# Mutating a minibinder against Thalassospira MutT

The target is the DNA mismatch repair protein MutT from Thalassospira.

Target sequence: MAGPIFGTPRMGQSYNVQDCVYAVIKRENGDVAVARTPKGIVLLGGGVEDGESERDALYREAYEESGYRAHILSRLGFASQYVNNAAKDRFRLKRATFFLCELTEKIGPPVDQDHELLWLPYKEAHESLIRPFHRWALEFVR

Starting binder: DELSKEEIQELVEKQYEMDEEELISFAKEVKENGESDEVKEVILEFLGQNDDLNKNYMEVKKILK

The predicted pose of the binder on its target:
Amino acid sequence: MAGPIFGTPRMGQSYNVQDCVYAVIKRENGDVAVARTPKGIVLLGGGVEDGESERDALYREAYEESGYRAHILSRLGFASQYVNNAAKDRFRLKRATFFLCELTEKIGPPVDQDHELLWLPYKEAHESLIRPFHRWALEFVR
Amino acid sequence: DELSKEEIQELVEKQYEMDEEELISFAKEVKENGESDEVKEVILEFLGQNDDLNKNYMEVKKILK
Repeated sequence: MAGPIFGTPRMGQSYNVQDCVYAVIKRENGDVAVARTPKGIVLLGGGVEDGESERDALYREAYEESGYRAHILSRLGFASQYVNNAAKDRFRLKRATFFLCELTEKIGPPVDQDHELLWLPYKEAHESLIRPFHRWALEFVR
Repeated sequence: DELSKEEIQELVEKQYEMDEEELISFAKEVKENGESDEVKEVILEFLGQNDDLNKNYMEVKKILK
């Protein structure tokens, strides 16, 4: 699958591939769902686990990070990004499928207590998202 | 003038050798020197791709503005 690749790999460094899914969510008033995390503002989503479908990963990540059930409306696209954590000696090429989604019922408190669901106007969300491929994906709902 | 691929790689490699305080100082230097918008974007993208540095993204964006 060919999509844009964001970021610049460190020369000479090996990168491990991580398959990911992310949710682009825009409600009727135009606000976009994001998560505030210790790392910054990101889209809801994350890595696909062994034996897990992309749909199941998205439903799981949305619940874990927001406490809500998600509903996938459509697939938006595919993009990849180099992401590093030098302190943890972790170098990944995240290959991500992006889905247009909505949050439906609140199931309970989020599992990931360091994630805070925020609803931001499109412009603020776009300016605050720290990852280029998240910003790219958000542009589909501009 | 656009940065070449080699220039982008060199700028990225320079940043890998910096700690958090050095990166903030580098952003201030870039702003003071009037560097291009392309150079500024490479700096911001570097912060956004490095998880141990993401928390400074908005601070550096303000500096480079």

Every structure and every verdict on binding here is computed rather than measured.

## 1. E13A

Binder E13, in helix 1, lies against target M11 and hydrogen bonds to its backbone. Relative to the starting design, our first incumbent, E13A does not alter the predicted association. Alanine makes no lasting contact, and binder Q9 also loses its hydrogen bond to target P9, so these interactions seem dispensable. The incumbent stays.

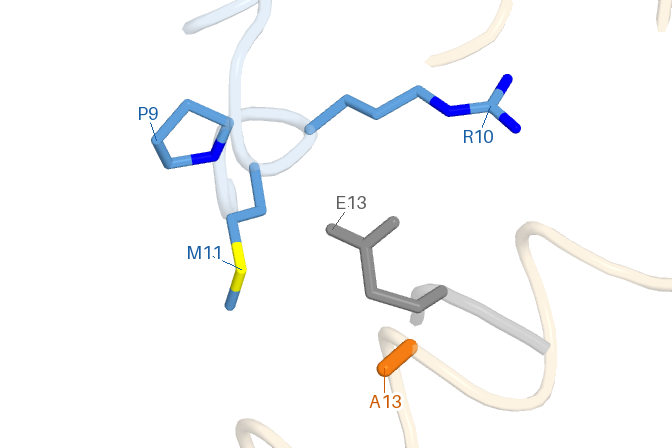
E13A, with the old side chain in gray, the new one in orange, and target P9, R10 and M11 in blue. Only one of the repeated predictions is pictured each time, with dashes for its possible hydrogen bonds; some don't hold up in repeat predictions, and the text doesn't count them.

## 2. K55E/K61H

In binder helix 4, K55 grazes target K39, while K61 hydrogen bonds to the backbone of target E127. With K55E/K61H, the mutant likely ranks alongside the incumbent, and is set aside. E55 has no stable partner and H61 only brushes target E127, which suggests that neither lysine contributes much.

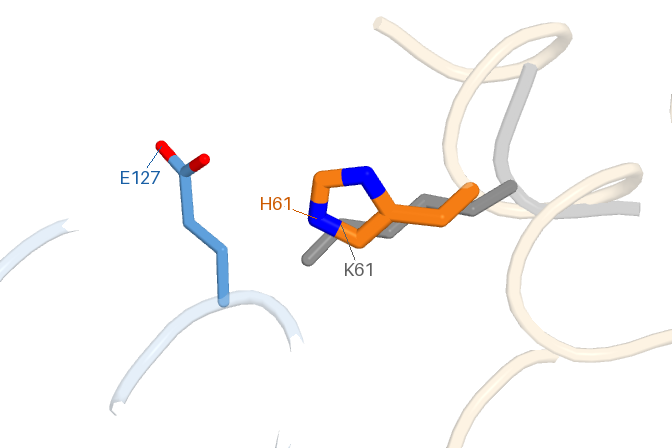
K61H beside target E127.

## 3. Q9W/Q49H

Binder Q9 hydrogen bonds to the backbone of target P9. Binder Q49, in helix 3, bonds to the backbone of target T8 and pairs main chain to main chain with target N84. Predicted affinity after Q9W/Q49H is sharply reduced. The mutant cannot be placed reliably on the target, so there are no new contacts to read. Rings may be poor substitutes for flexible amides that reach backbone groups, but either mutation could be responsible.

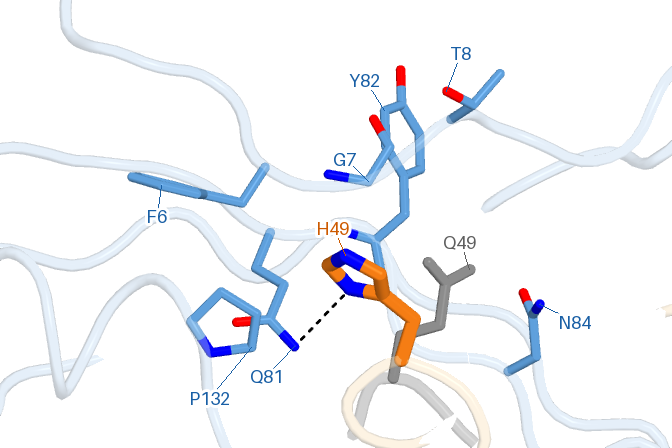
Q49H among target F6, G7, T8, Q81, Y82, N84 and P132.

## 4. Q15M/E45D

Binder Q15, in helix 1, has no persistent target contact, and E45, in helix 3, rests on target P132. Q15M/E45D strengthens the predicted association, and this mutant becomes the incumbent.

D45 keeps the proline contact and adds a salt bridge to target R135, while M15 stays out of contact. Binder Y16 gains a hydrogen bond to the backbone of target T8, the binder's G48 backbone gains one to target Q81, and binder K61 settles against target E127. The shorter acid plausibly presents its charge better to the arginine, although a contribution from Q15M cannot be excluded.

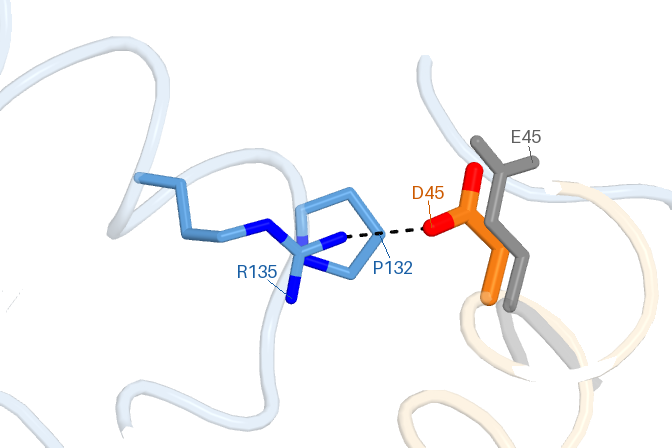
E45D with target P132 and R135.

## 5. Y16Q/D51S

Binder Y16, in helix 1, lies against target R10 and hydrogen bonds to target T8 and N84. Binder D51, in the loop after helix 3, forms salt bridges with target K39 and R131, touches target N85 and pairs backbones with target N84. With Y16Q/D51S, the mutant likely ranks far below the incumbent. No trustworthy pose emerges. An aromatic ring and a charge have gone together, and this mutant alone cannot say which matters.

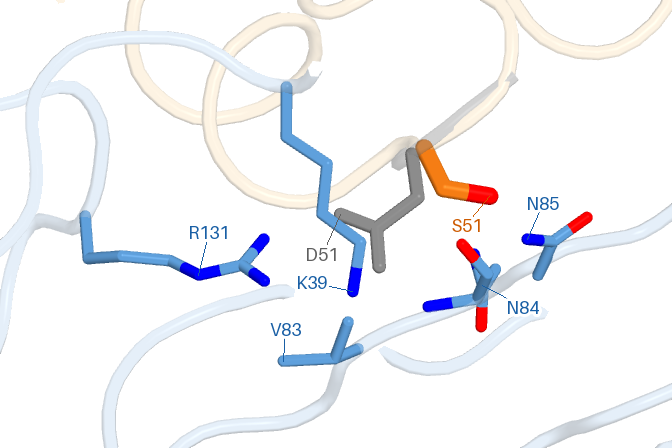
D51S laid onto the earlier design's pose, with target K39, V83, N84, N85 and R131.

## 6. Y16F/Q49D

Binder Y16 and Q49 both hydrogen bond to target T8 and N84, and Q49 also leans on target G7. Predicted affinity after Y16F/Q49D falls steeply, and the binding mode is uncertain. Phenylalanine keeps the ring but lacks the hydroxyl, while aspartate is shorter than glutamine and charged. Either could disrupt the polar links to these two stretches of the target.

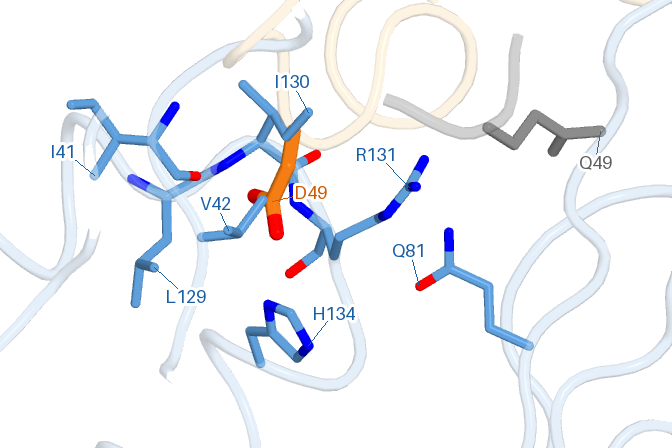
Q49D laid onto the earlier design's pose, with target I41, V42, Q81, L129, I130, R131 and H134.

## 7. Y57E

Binder Y57, in helix 4, covers target I130 and hydrogen bonds to target R135. Relative to the incumbent, Y57E weakens the modelled association. Glutamate still touches the isoleucine but, despite its charge, does not engage the arginine. Binder N54 also comes off target I130, and binder K61 no longer packs against target E127. The site probably favors tyrosine because it offers both a broad nonpolar face and a polar tip.

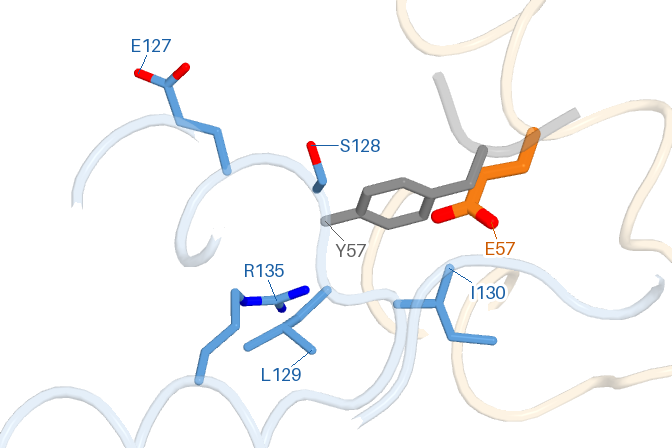
Y57E against target E127, S128, L129, I130 and R135.

## 8. K55H

Binder K55 makes only glancing contact with target K39. With K55H, the mutant likely ranks level with the incumbent, which stays. Histidine skims the same lysine and the other contacts hold. As with the earlier glutamate, a side chain this peripheral seems to matter little.

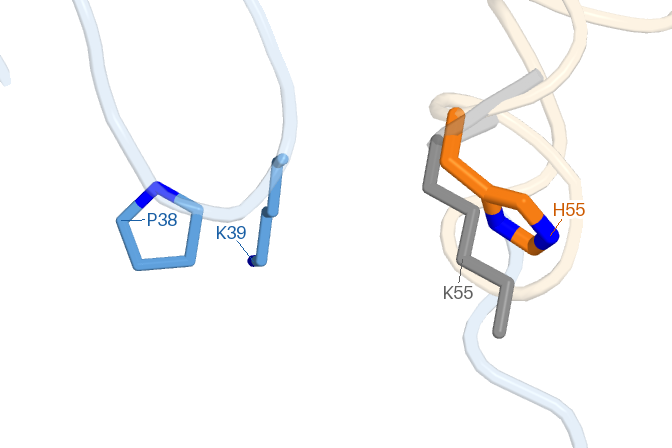
K55H near target P38 and K39.

## 9. E13A

This mutation returns on the Q15M/E45D background, where binder E13 still touches target M11 and bonds to its backbone. Predicted affinity after E13A is essentially unchanged, and the mutation is not kept. The methionine contacts vanish, as does a salt bridge from binder E17 to target R10. This edge of helix 1 again appears to bear little load.

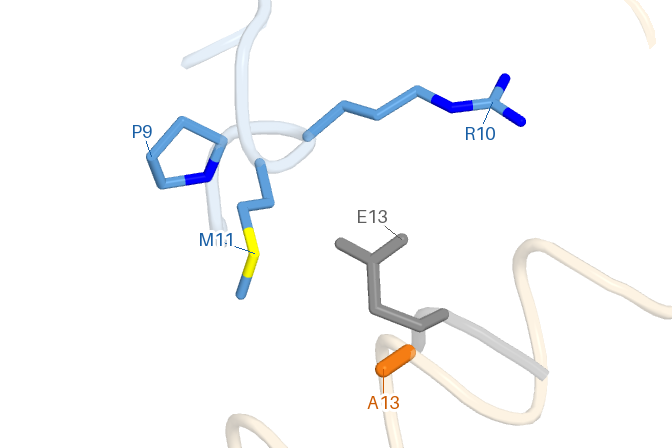
E13A alongside target P9, R10 and M11.

## 10. D51S

Binder D51, the salt-bridge partner of target K39 and R131, now changes alone. D51S leaves the computed association about the same, so the incumbent stands. Serine gives up the salt bridges but keeps the backbone pairing with target N84 and the contact with target N85, and adds a hydrogen bond to the N84 backbone. The main chain may therefore matter more here than the charge. It also suggests that the large loss in mutant 5 comes from Y16Q, alone or in combination.

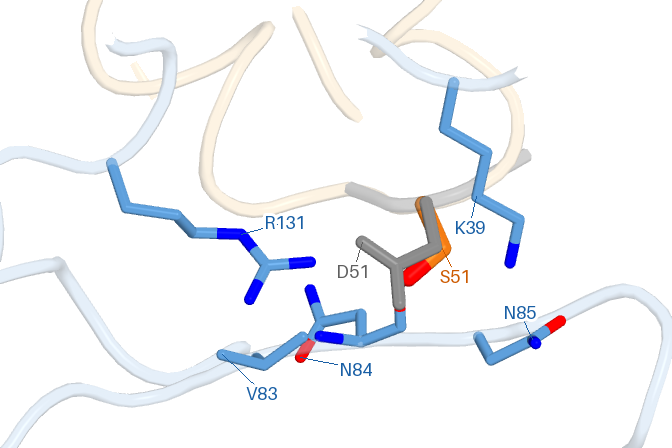
D51S with target K39, V83, N84, N85 and R131.

## 11. G48V/K61N

Binder G48, in helix 3, hydrogen bonds through its backbone to target Q81 and R131, and binder K61 rests on target E127. With G48V/K61N, the mutant likely ranks below the incumbent.

V48 reaches target P132, but the backbone bonds disappear and binder D45 loses both target P132 and R135. N61 has no regular partner. I suspect that valine obstructs a close approach that glycine allows, though the two mutations are not separated here.

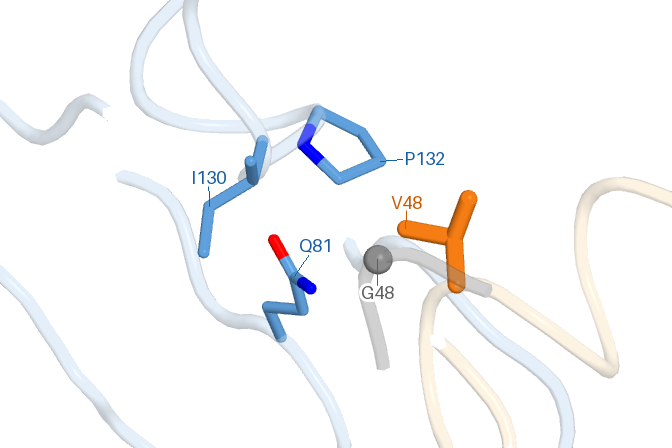
G48V near target Q81, I130 and P132.

## 12. N54Y

Binder N54, in helix 4, sits against target K39 and I130. Expected affinity after N54Y is about unchanged, and asparagine stays. Tyrosine keeps both contacts and extends to target G40, while elsewhere binder Y16 loses its bond to target T8 and binder G48 its bond to target Q81. There is evidently room for a ring, but small losses may offset the extra packing.

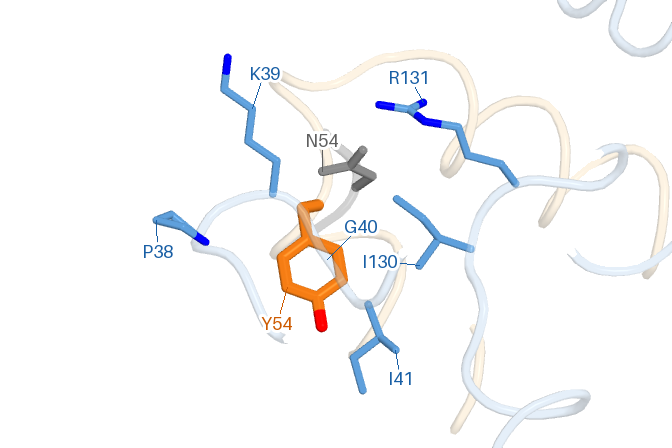
N54Y among target P38, K39, G40, I41, I130 and R131.

## 13. G48D

Binder G48, with its backbone bonds to target Q81 and R131, is now mutated by itself. Relative to the incumbent, G48D weakens the predicted association. D48 meets target P132 and forms a salt bridge with target R135, but binder D45 loses those very contacts, and the glycine's backbone bonds go too. The new salt bridge thus only replaces an old one. Valine and aspartate cause similar rearrangements, which argues that the difficulty is having a side chain here.

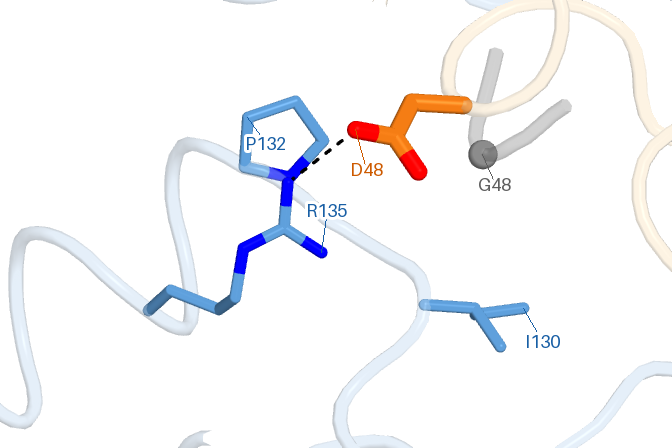
G48D with target I130, P132 and R135.

## 14. E17K

Binder E17, in helix 1, forms a salt bridge with target R10. With E17K, the mutant likely ranks alongside the incumbent, and is not carried forward. Lysine finds no consistent partner. Since even charge reversal is tolerated, the ion pair is probably worth little, as is common where water competes for both charges.

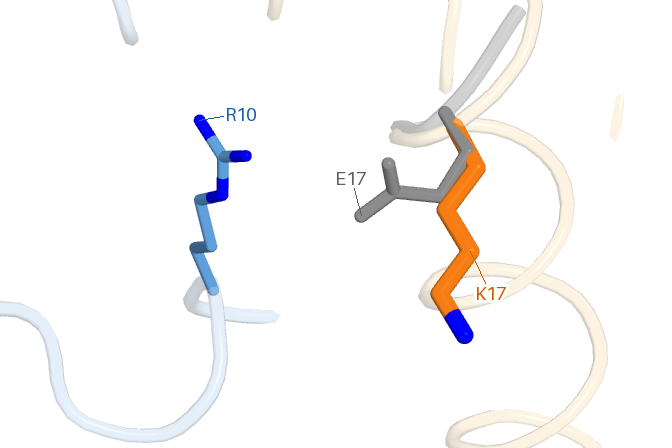
E17K beside target R10.

## 15. Q49K/D52H

Binder Q49 contacts target G7, T8 and N84, while D52, in the binder's loop, lightly skirts target N84 through A87. Predicted affinity after Q49K/D52H is greatly reduced, and no dependable docking arrangement is found. Lysine may be unable to reproduce the hydrogen bonding of the glutamine amide. Histidine, aspartate and lysine at position 49 all accompany large losses, which implicates Q49, although each comes with a second mutation.

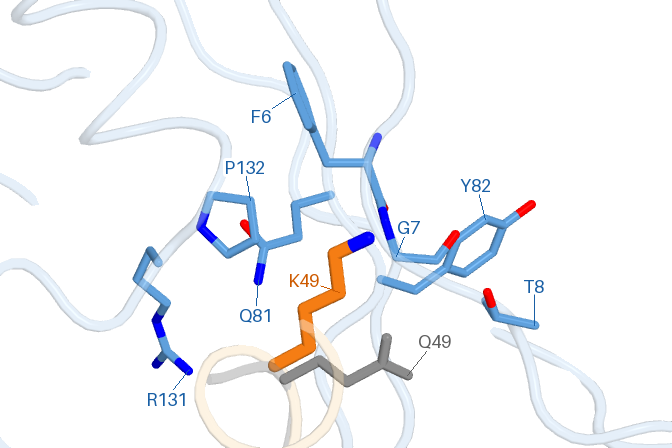
Q49K laid onto the earlier design's pose, with target F6, G7, T8, Q81, Y82, R131 and P132.

## 16. N50T/K61L

Binder N50, in the loop, touches and hydrogen bonds to target N84, and binder K61 lies against target E127. N50T/K61L strengthens the modelled association, and both mutations pass into the new incumbent.

T50 preserves the asparagine's contacts, whereas L61 only grazes target E127. The gains lie elsewhere: binder Y16 now packs against target N84, binder Q49 adds a hydrogen bond to it, and binder D52 meets target N85. The branched threonine may seat the loop better, but the contacts do not establish which mutation helps.

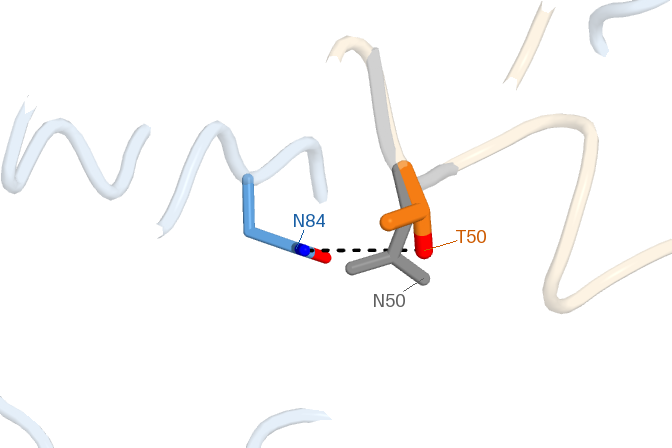
N50T next to target N84.

## 17. N54S

Binder N54 still lies against target K39 and I130. Predicted affinity after N54S is improved, and the mutation is kept. Serine trades that packing for a hydrogen bond to the backbone of target K39. Binder D52 gains packing and a hydrogen bond at target A86, and binder M58 reaches target S128, although binder Q49 and T50 each give up a bond to target N84. Because tyrosine was tolerated here, a well-placed hydroxyl is a likelier explanation than simple relief of crowding.

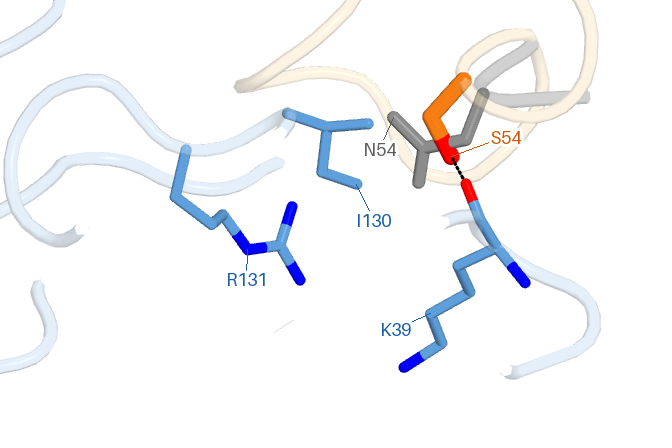
N54S with target K39, I130 and R131.

## The final design and what the target wants

The best design is mutant 17, which carries Q15M/E45D/N50T/N54S/K61L. It is predicted to bind far better than the starting design, with a confidently modelled interface.

Final binder: DELSKEEIQELVEKMYEMDEEELISFAKEVKENGESDEVKEVILDFLGQTDDLSKNYMEVLKILK

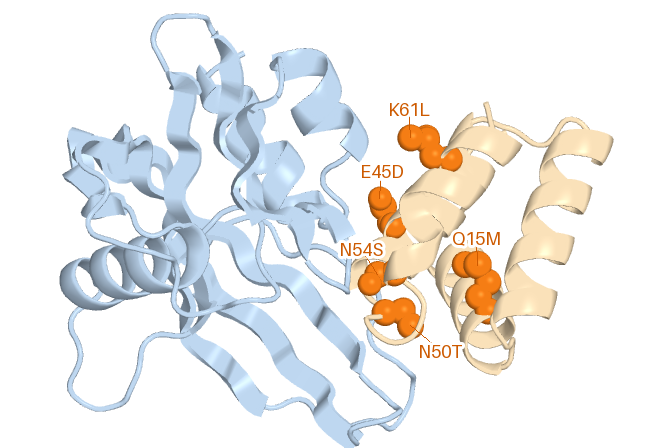
The final complex, with the target in pale blue, the binder in pale orange and the side chains that differ from the start as orange spheres.

The predictions favor a binder that ties target T8 and N84 together through hydrogen bonds. Keep tyrosine at binder position 16 and glutamine at 49: every mutant that changes either fares far worse, though always as part of a pair. Facing target I130 through R135, they favor glycine at binder position 48 and tyrosine at 57. Avoid a side chain at 48, even one offering a salt bridge, and avoid trading the ring at 57 for an acid.

At binder position 54, serine bonded to the backbone of target K39 is the only gain traced to a single mutation. A short acid at 45, paired with target R135, and threonine at 50 also appear favorable, but share their credit with binder M15 and L61, respectively. Binder position 51 accepts aspartate or serine, both of which preserve the backbone pairing with target N84.

The substitutions tried at binder positions 13, 17 and 55 make little predicted difference. Overall, the models favor a close fit and hydrogen bonds to the target's loop backbones over charges at the edge of the interface.